# A nanobody against a phage-related protein, swap by swap

The target was a phage-related protein from *Desulfotalea psychrophila*.

Target sequence: MMGMKWKISFYSEKVEKRTLAFSAGILANFIHIVDMMEDLGPSLGEPYTKAFGNGLFEIRARGKEGIGRSFFGTLKGREIIILHSFVKKSQKTPQKEIKVATKRLKKVK

Starting nanobody, numbered sequentially along the chain: QVQLQESGGGLVQAGGSLRLSCAASGTDFSKDFMGWYRQAPGKQREWVAGILPDGRTLYADFVKGRFTISRDNAKNTVFLQMNSLKPEDTAVYYCNRILLFNRGSRGPWGKGTQVTVSS

Computed backbone of the complex, before any changes:
């Protein structure tokens, strides 16, 4: 796994601000996961990430306050792009959130 | 060119304290999410602490109230006050930007500053 590092970016300033609004525990775990992805790439697997198919993945950042979820995709040149961030109390991801992320992924590819 | 220079490391006994500094040049970091990382030999670099532009601070779970991150925007400098040091804190400490907008990379790492905690 000693390869070139992955670049991590946000779809927009709004997505970045929304991600940074995660509670302290969730944001700390998000940073840990993103740091691992920078070195190891997007396919960390559970408990850190989940694949949704069609190039869409989810970061699952766990804290005392709940689980922060950030959809991401990959772009050419070893780039991971954070598409949508939100918090849910359960593991079920609403279709609305998946559709937002899917639409954004199509726009950047 | 953006450059980061870490300083303030050294050898201390367990229970001791150190204050690390990170001076940035080549850009203004006052609007960036800045953080401290550490890397022990043979280990992956791990996040320690972060400070947002609005002053909110964040810490890794292992910190447990022992470290305090701060910044002086006038000096373009970030600090890490480390108290109650343990042998497990032995590592090279680095600072850098944590998250970036506009699809850029976080930029080059500095040389770091060695912290060695003896039992």

All structures and outcomes below were computed rather than measured, so they are plausible but untested predictions.

## Round 1: I98→V + F101→Y

Together, I98→V and F101→Y in the binder's CDR3 loop gave a better predicted binder, which became the current lead. Valine, a carbon smaller than isoleucine, kept the contact with target I31. F101 had rested against target F10, S12 and E13, whereas tyrosine lay against E13 and E16. Its hydroxyl may have suited those acidic neighbours, but neither swap was tested alone.

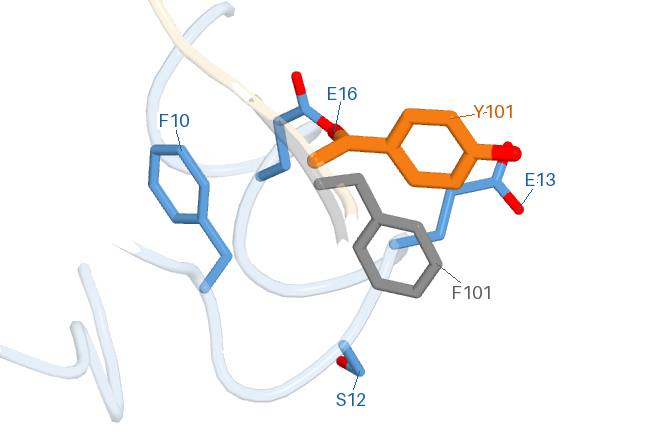
F101→Y beside target F10, S12, E13 and E16, with the old side chain in gray, the new one in orange and target residues in blue. Each close-up shows one of several predicted models, with close polar atoms joined by dashes; the text counts only contacts that most of the models share.

## Round 2: R103→L

R103→L in CDR3 left predicted binding about the same and was not kept. Arginine had touched target S9 and formed a salt bridge with E79, while leucine found no lasting partner. Binder R56 also lost its hydrogen bond to the target's F22 backbone. These interactions apparently added little, as is common for polar contacts that compete with water.

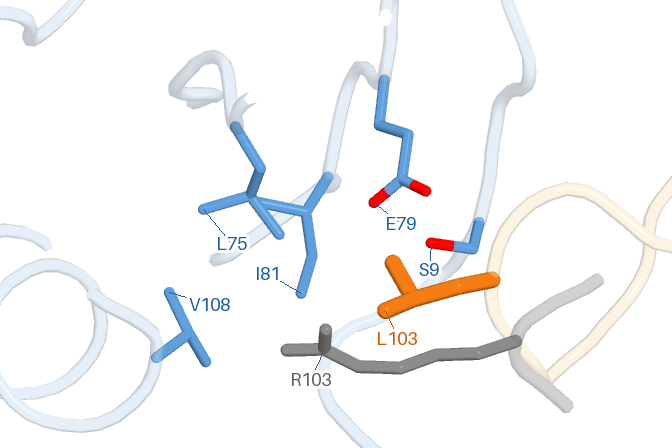
R103→L, shown with target S9, E79 and nearby residues.

## Round 3: L52→K + Y101→P

The calculation disfavored L52→K in CDR2 combined with Y101→P in CDR3, so the lead stood. Lysine traded leucine's hydrophobic contact with target L27 for a hydrogen bond to the L20 backbone, while binder R56 lost its bonds to the backbone of target L20 and F22. Proline only grazed target E16, where tyrosine had leaned on E13 and E16. Either swap could have caused the decline.

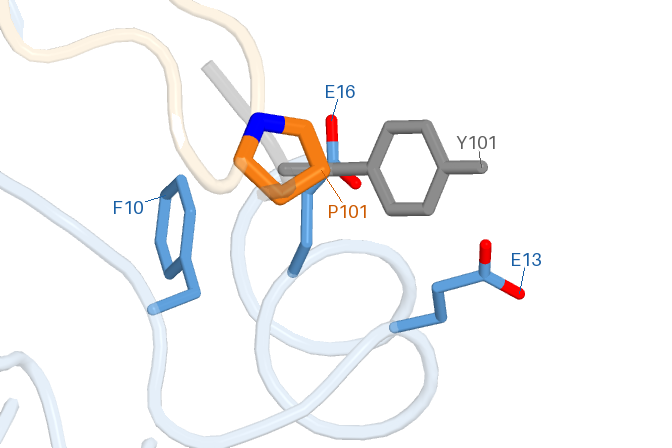
Y101→P, shown with target F10, E13 and E16.

## Round 4: L99→R

L99→R in CDR3 made a poorer predicted binder and was dropped. Leucine had nestled against the target's aromatic F10 and F30. Arginine instead reached target I8 and formed a salt bridge with E38. The nanobody shifted, separating its L52 from target L27 and its R56 from the F22 backbone. The new charge pair seemingly could not repay the lost hydrophobic fit.

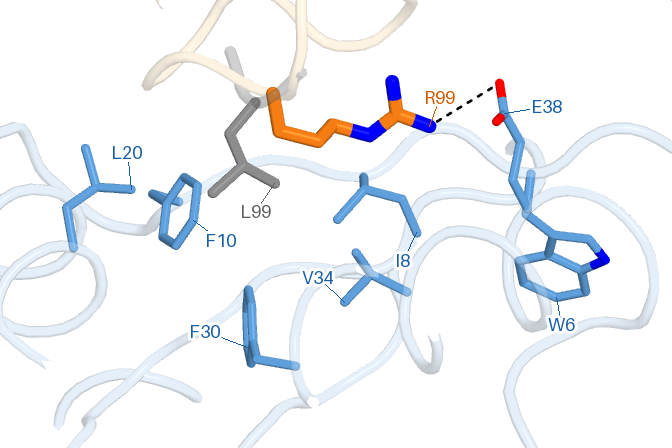
L99→R among target residues including I8, F10, F30 and E38.

## Round 5: F33→W

The CDR1 swap F33→W was disfavored by the calculation and set aside. Tryptophan retained phenylalanine's contacts with target L20 and I31 and added L27. However, binder L52 lost its own contact with L27, and binder R56 its bond to the target's F22 backbone. The larger ring may have gained ground only by displacing its neighbours.

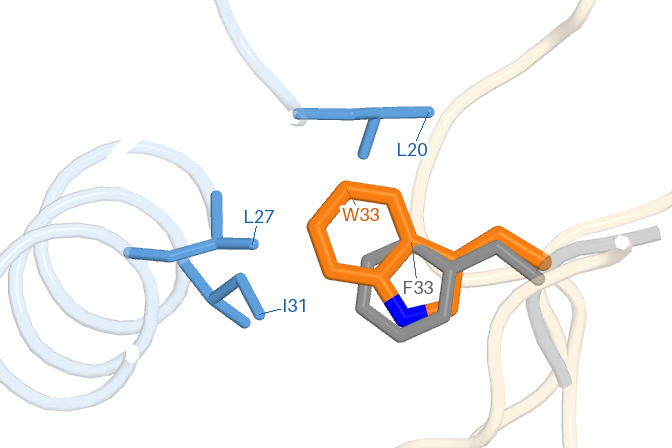
F33→W beside target L20, L27 and I31.

## Round 6: V98→Y

With V98→Y in CDR3, the design was a poorer predicted binder, and valine stayed. Both side chains sat against target I31, so the contacts did not explain the result. A bulky ring may simply have fitted less well where isoleucine and valine had been accommodated.

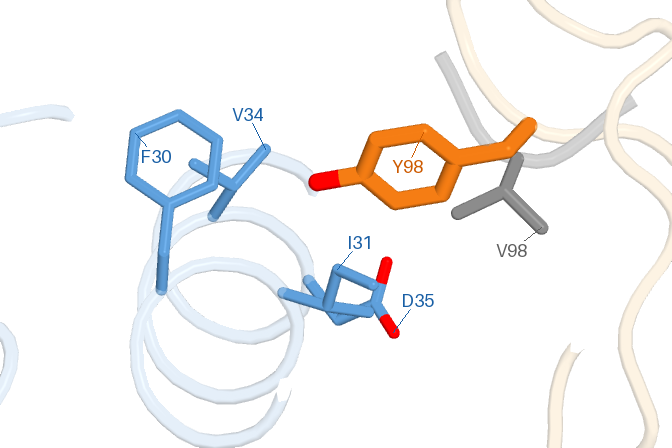
V98→Y, shown with target F30, I31, V34 and D35.

## Round 7: G104→Q

G104→Q in CDR3 made no clear difference to the prediction and was not adopted. Glycine had brushed target K7 and I8, and glutamine brushed only K7. Binder R103 gained a backbone hydrogen bond with target K7 and a contact with E79, while binder R56 lost its bond to the F22 backbone. These changes may have been minor or may have cancelled out.

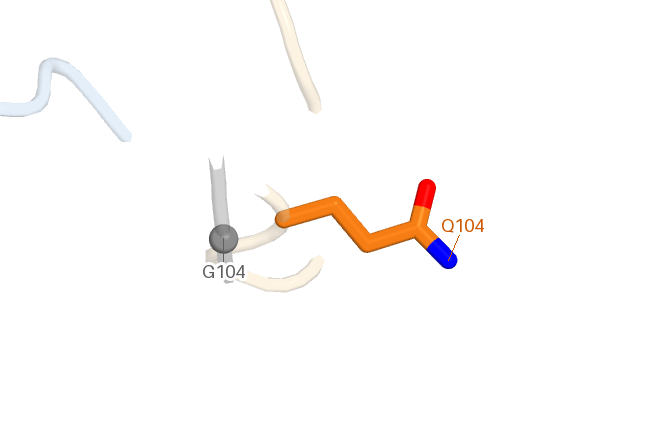
G104→Q, with no target residue near enough to be drawn.

## Round 8: L100→A

The calculation favored L100→A in CDR3, and this design became the current lead. Leucine had only skimmed target I8, F10 and E16, and alanine made no persistent contact. The gains appeared on either side, as binder L99 reached target I31 and binder Y101 reached target I8. Removing a large, little-used side chain probably let the loop settle more closely.

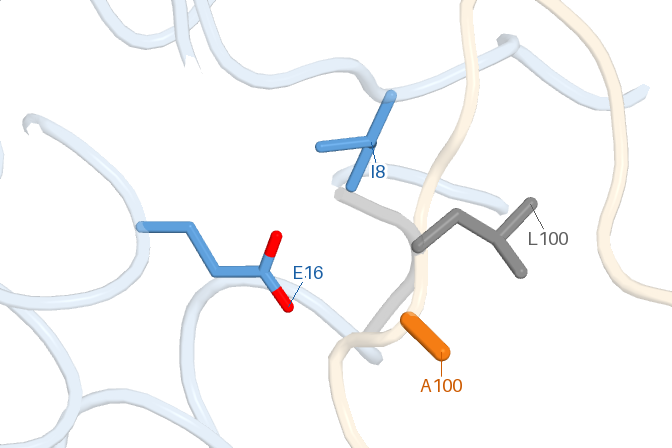
L100→A beside target I8 and E16.

## Round 9: L58→V

L58→V in CDR2 produced a better predicted binder and was carried forward in the new lead. Leucine had covered A24, L27 and A28 on a helical part of the target, and valine kept A24 and L27. No new contact accounted for the gain. Alanines offer a shallow surface, which a shorter hydrophobic side chain may have fitted more comfortably.

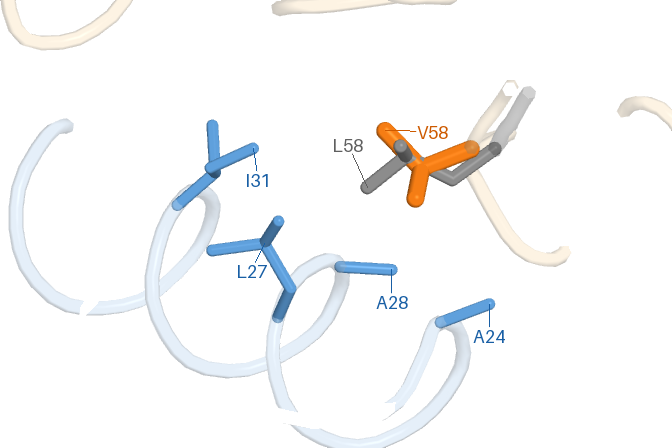
L58→V, shown with target A24, L27, A28 and I31.

## Round 10: T57→R + L99→Q

Pairing T57→R in CDR2 with L99→Q in CDR3 gave a far poorer predicted binder, and neither was kept. Binder position 57 had only a glancing contact with target A24, before and after. Glutamine gave up leucine's contacts with target F10, F30 and I31 and met V34 instead. The nanobody moved, parting its L52 from target L20 and its Y101 from target I8. A polar amide at a hydrophobic site was the likelier culprit, though the pairing left that unproven.

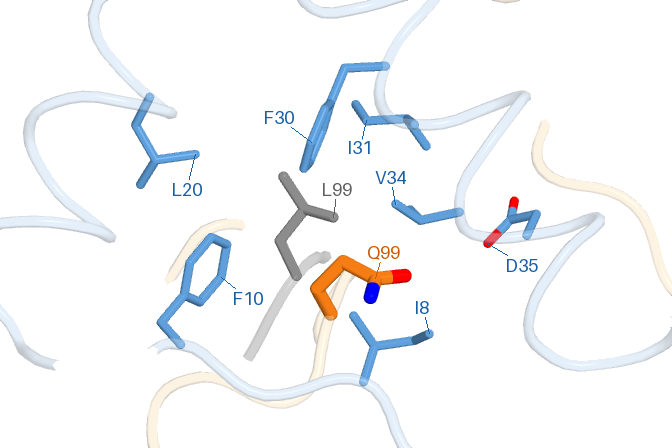
L99→Q among target residues including F10, F30, I31 and V34.

## Round 11: F33→V

Predicted binding was essentially unchanged by F33→V in CDR1, so the lead kept phenylalanine. The ring had spanned target L20, L27 and I31, while valine reached only L20, which binder L52 no longer touched. In possible compensation, the binder's framework residue W47 gained a backbone hydrogen bond with target D35, and binder V58 met target A28.

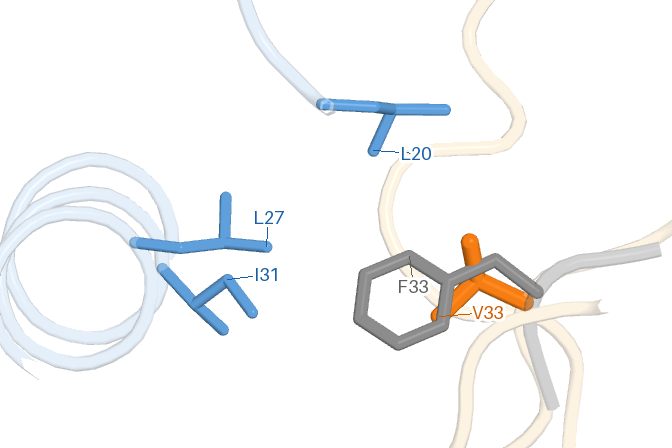
F33→V beside target L20, L27 and I31.

## Round 12: L99→G

L99→G in CDR3 was strongly disfavored by the calculation and discarded. Having no side chain, glycine kept none of leucine's contacts with target F10, F30 and I31, and binder L52 came away from target L20. This single swap pointed to leucine as a hydrophobic anchor, although glycine may also have loosened the loop.

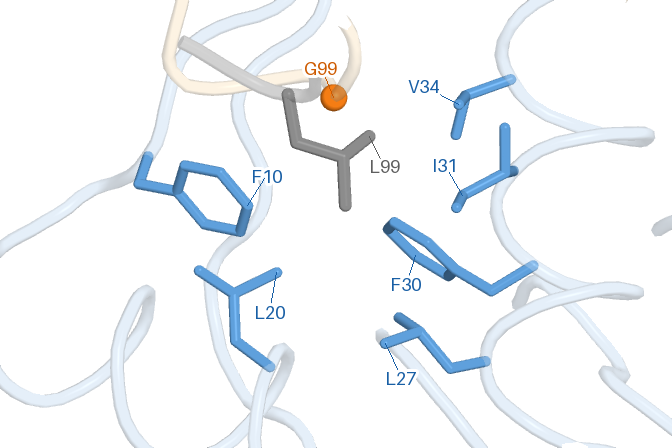
L99→G among target residues including F10, F30 and I31.

## Round 13: R103→Q

The calculation was indifferent to R103→Q in CDR3, and arginine remained. In the current lead, its salt bridge was with target E16, and glutamine replaced this with a hydrogen bond to the same residue. As with leucine earlier, the result suggested that a positive charge here was dispensable.

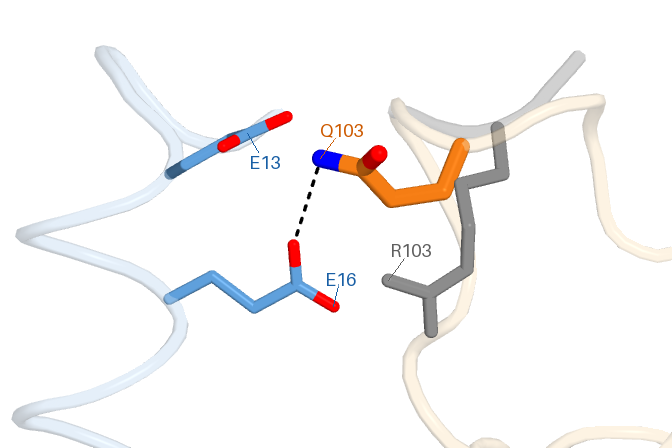
R103→Q, shown with target E13 and E16.

## Round 14: Y59→I + L99→I

Y59→I in CDR2 plus L99→I in CDR3 yielded a poorer predicted binder, leaving the lead in place. Either residue at binder position 59 merely brushed target A28. I99 touched target I8 and F10 but lacked leucine's contacts with F30 and I31. As the nanobody repositioned, its W47 gained a contact and a backbone hydrogen bond with target D35, its Y101 met target E16, and its F33 left target L27. Isoleucine branches closer to the backbone than leucine, so shape may have mattered, but its effect was not isolated.

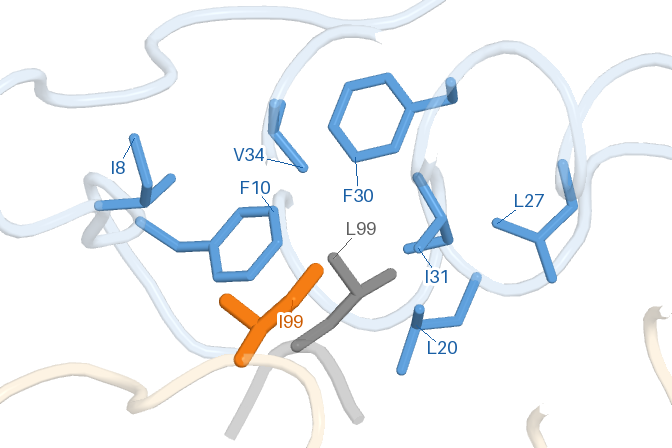
L99→I among target residues including I8, F10, F30 and I31.

## Round 15: L52→Y

A far poorer predicted binder resulted from L52→Y in CDR2, and leucine was retained. Tyrosine preserved the contact with target L20 and added a hydrogen bond to its backbone, but binder R56 lost its bonds to the backbone of target L20 and F22. The same exchange of bonds had accompanied lysine in round 3. A long hydrogen-bond donor here may therefore have competed with R56.

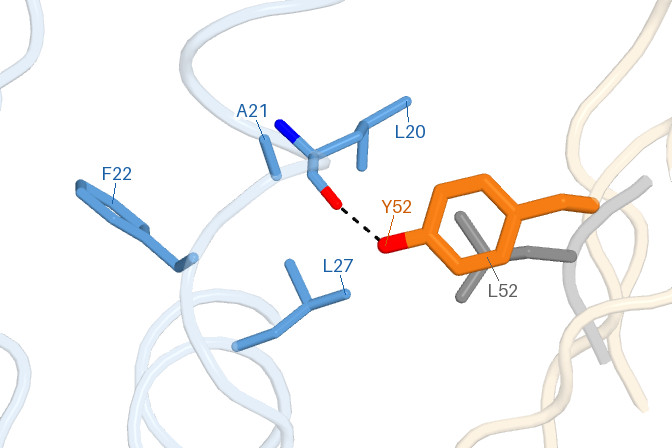
L52→Y beside target L20, A21, F22 and L27.

## Round 16: R56→K

R56→K in CDR2 came out about level in the calculation, and the lead was unchanged. Like arginine, lysine hydrogen-bonded to the backbone of target L20 and F22, where a helix gives way to a loop. Either long, positively charged side chain appeared able to serve the backbone carbonyls there.

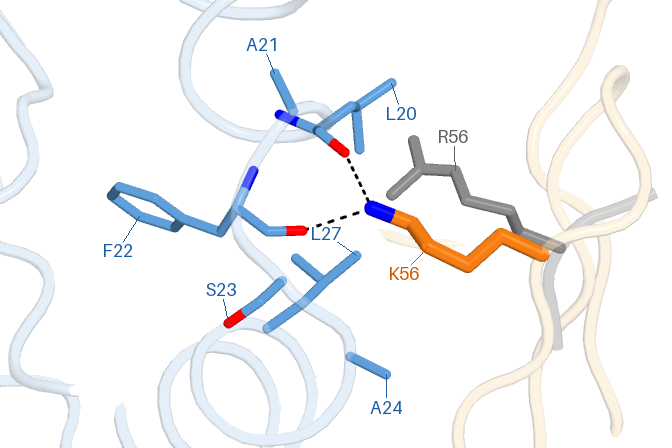
R56→K among target residues including L20, A21 and F22.

## The final design

The best design overall was the lead from round 9, carrying L58→V + I98→V + L100→A + F101→Y. It was a far better predicted binder than the starting nanobody, and its interface was modelled with confidence.

Final sequence: QVQLQESGGGLVQAGGSLRLSCAASGTDFSKDFMGWYRQAPGKQREWVAGILPDGRTVYADFVKGRFTISRDNAKNTVFLQMNSLKPEDTAVYYCNRVLAYNRGSRGPWGKGTQVTVSS

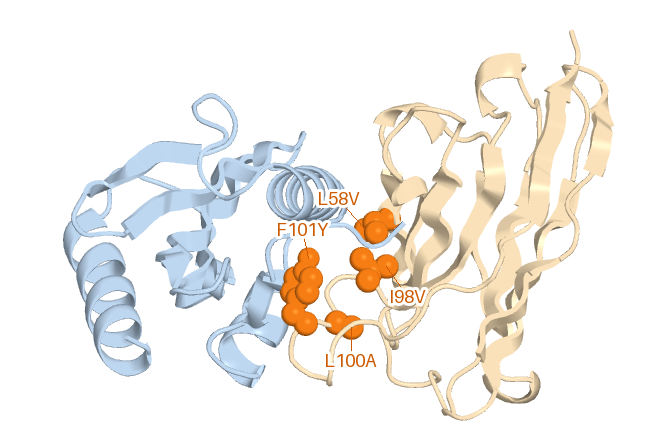
The whole final complex, with the target in pale blue, the binder in pale orange and the side chains that differ from the start as orange spheres.

## What this target wants from a binder

The predictions favored closely fitted hydrophobic side chains over the target's F10, L20, L27, F30 and I31. Binder L99 was the clearest anchor, since every design that replaced it fared worse. Around it, binder F33, W47, L52, V58 and V98 covered the target's helical surface. Compact residues were favored at binder positions 58 and 100, and valine was tolerated at 33.

Among polar contacts, the predictions favored keeping a long donor, arginine or lysine, at binder position 56 to reach the target backbone around L20. In the final model, binder Y101 lay along the target's I8–F10 strand, binder N102 hydrogen-bonded to the F10 backbone, and binder R106 formed salt bridges with target D35 and E38, though none of these was tested alone. Binder positions 103 and 104 tolerated the swaps tried.

The calculation disfavored larger aromatic residues at binder positions 33, 52 and 98, designs that pulled R56 entirely off the target backbone, and giving up L99's hydrophobic fit, even in exchange for a salt bridge.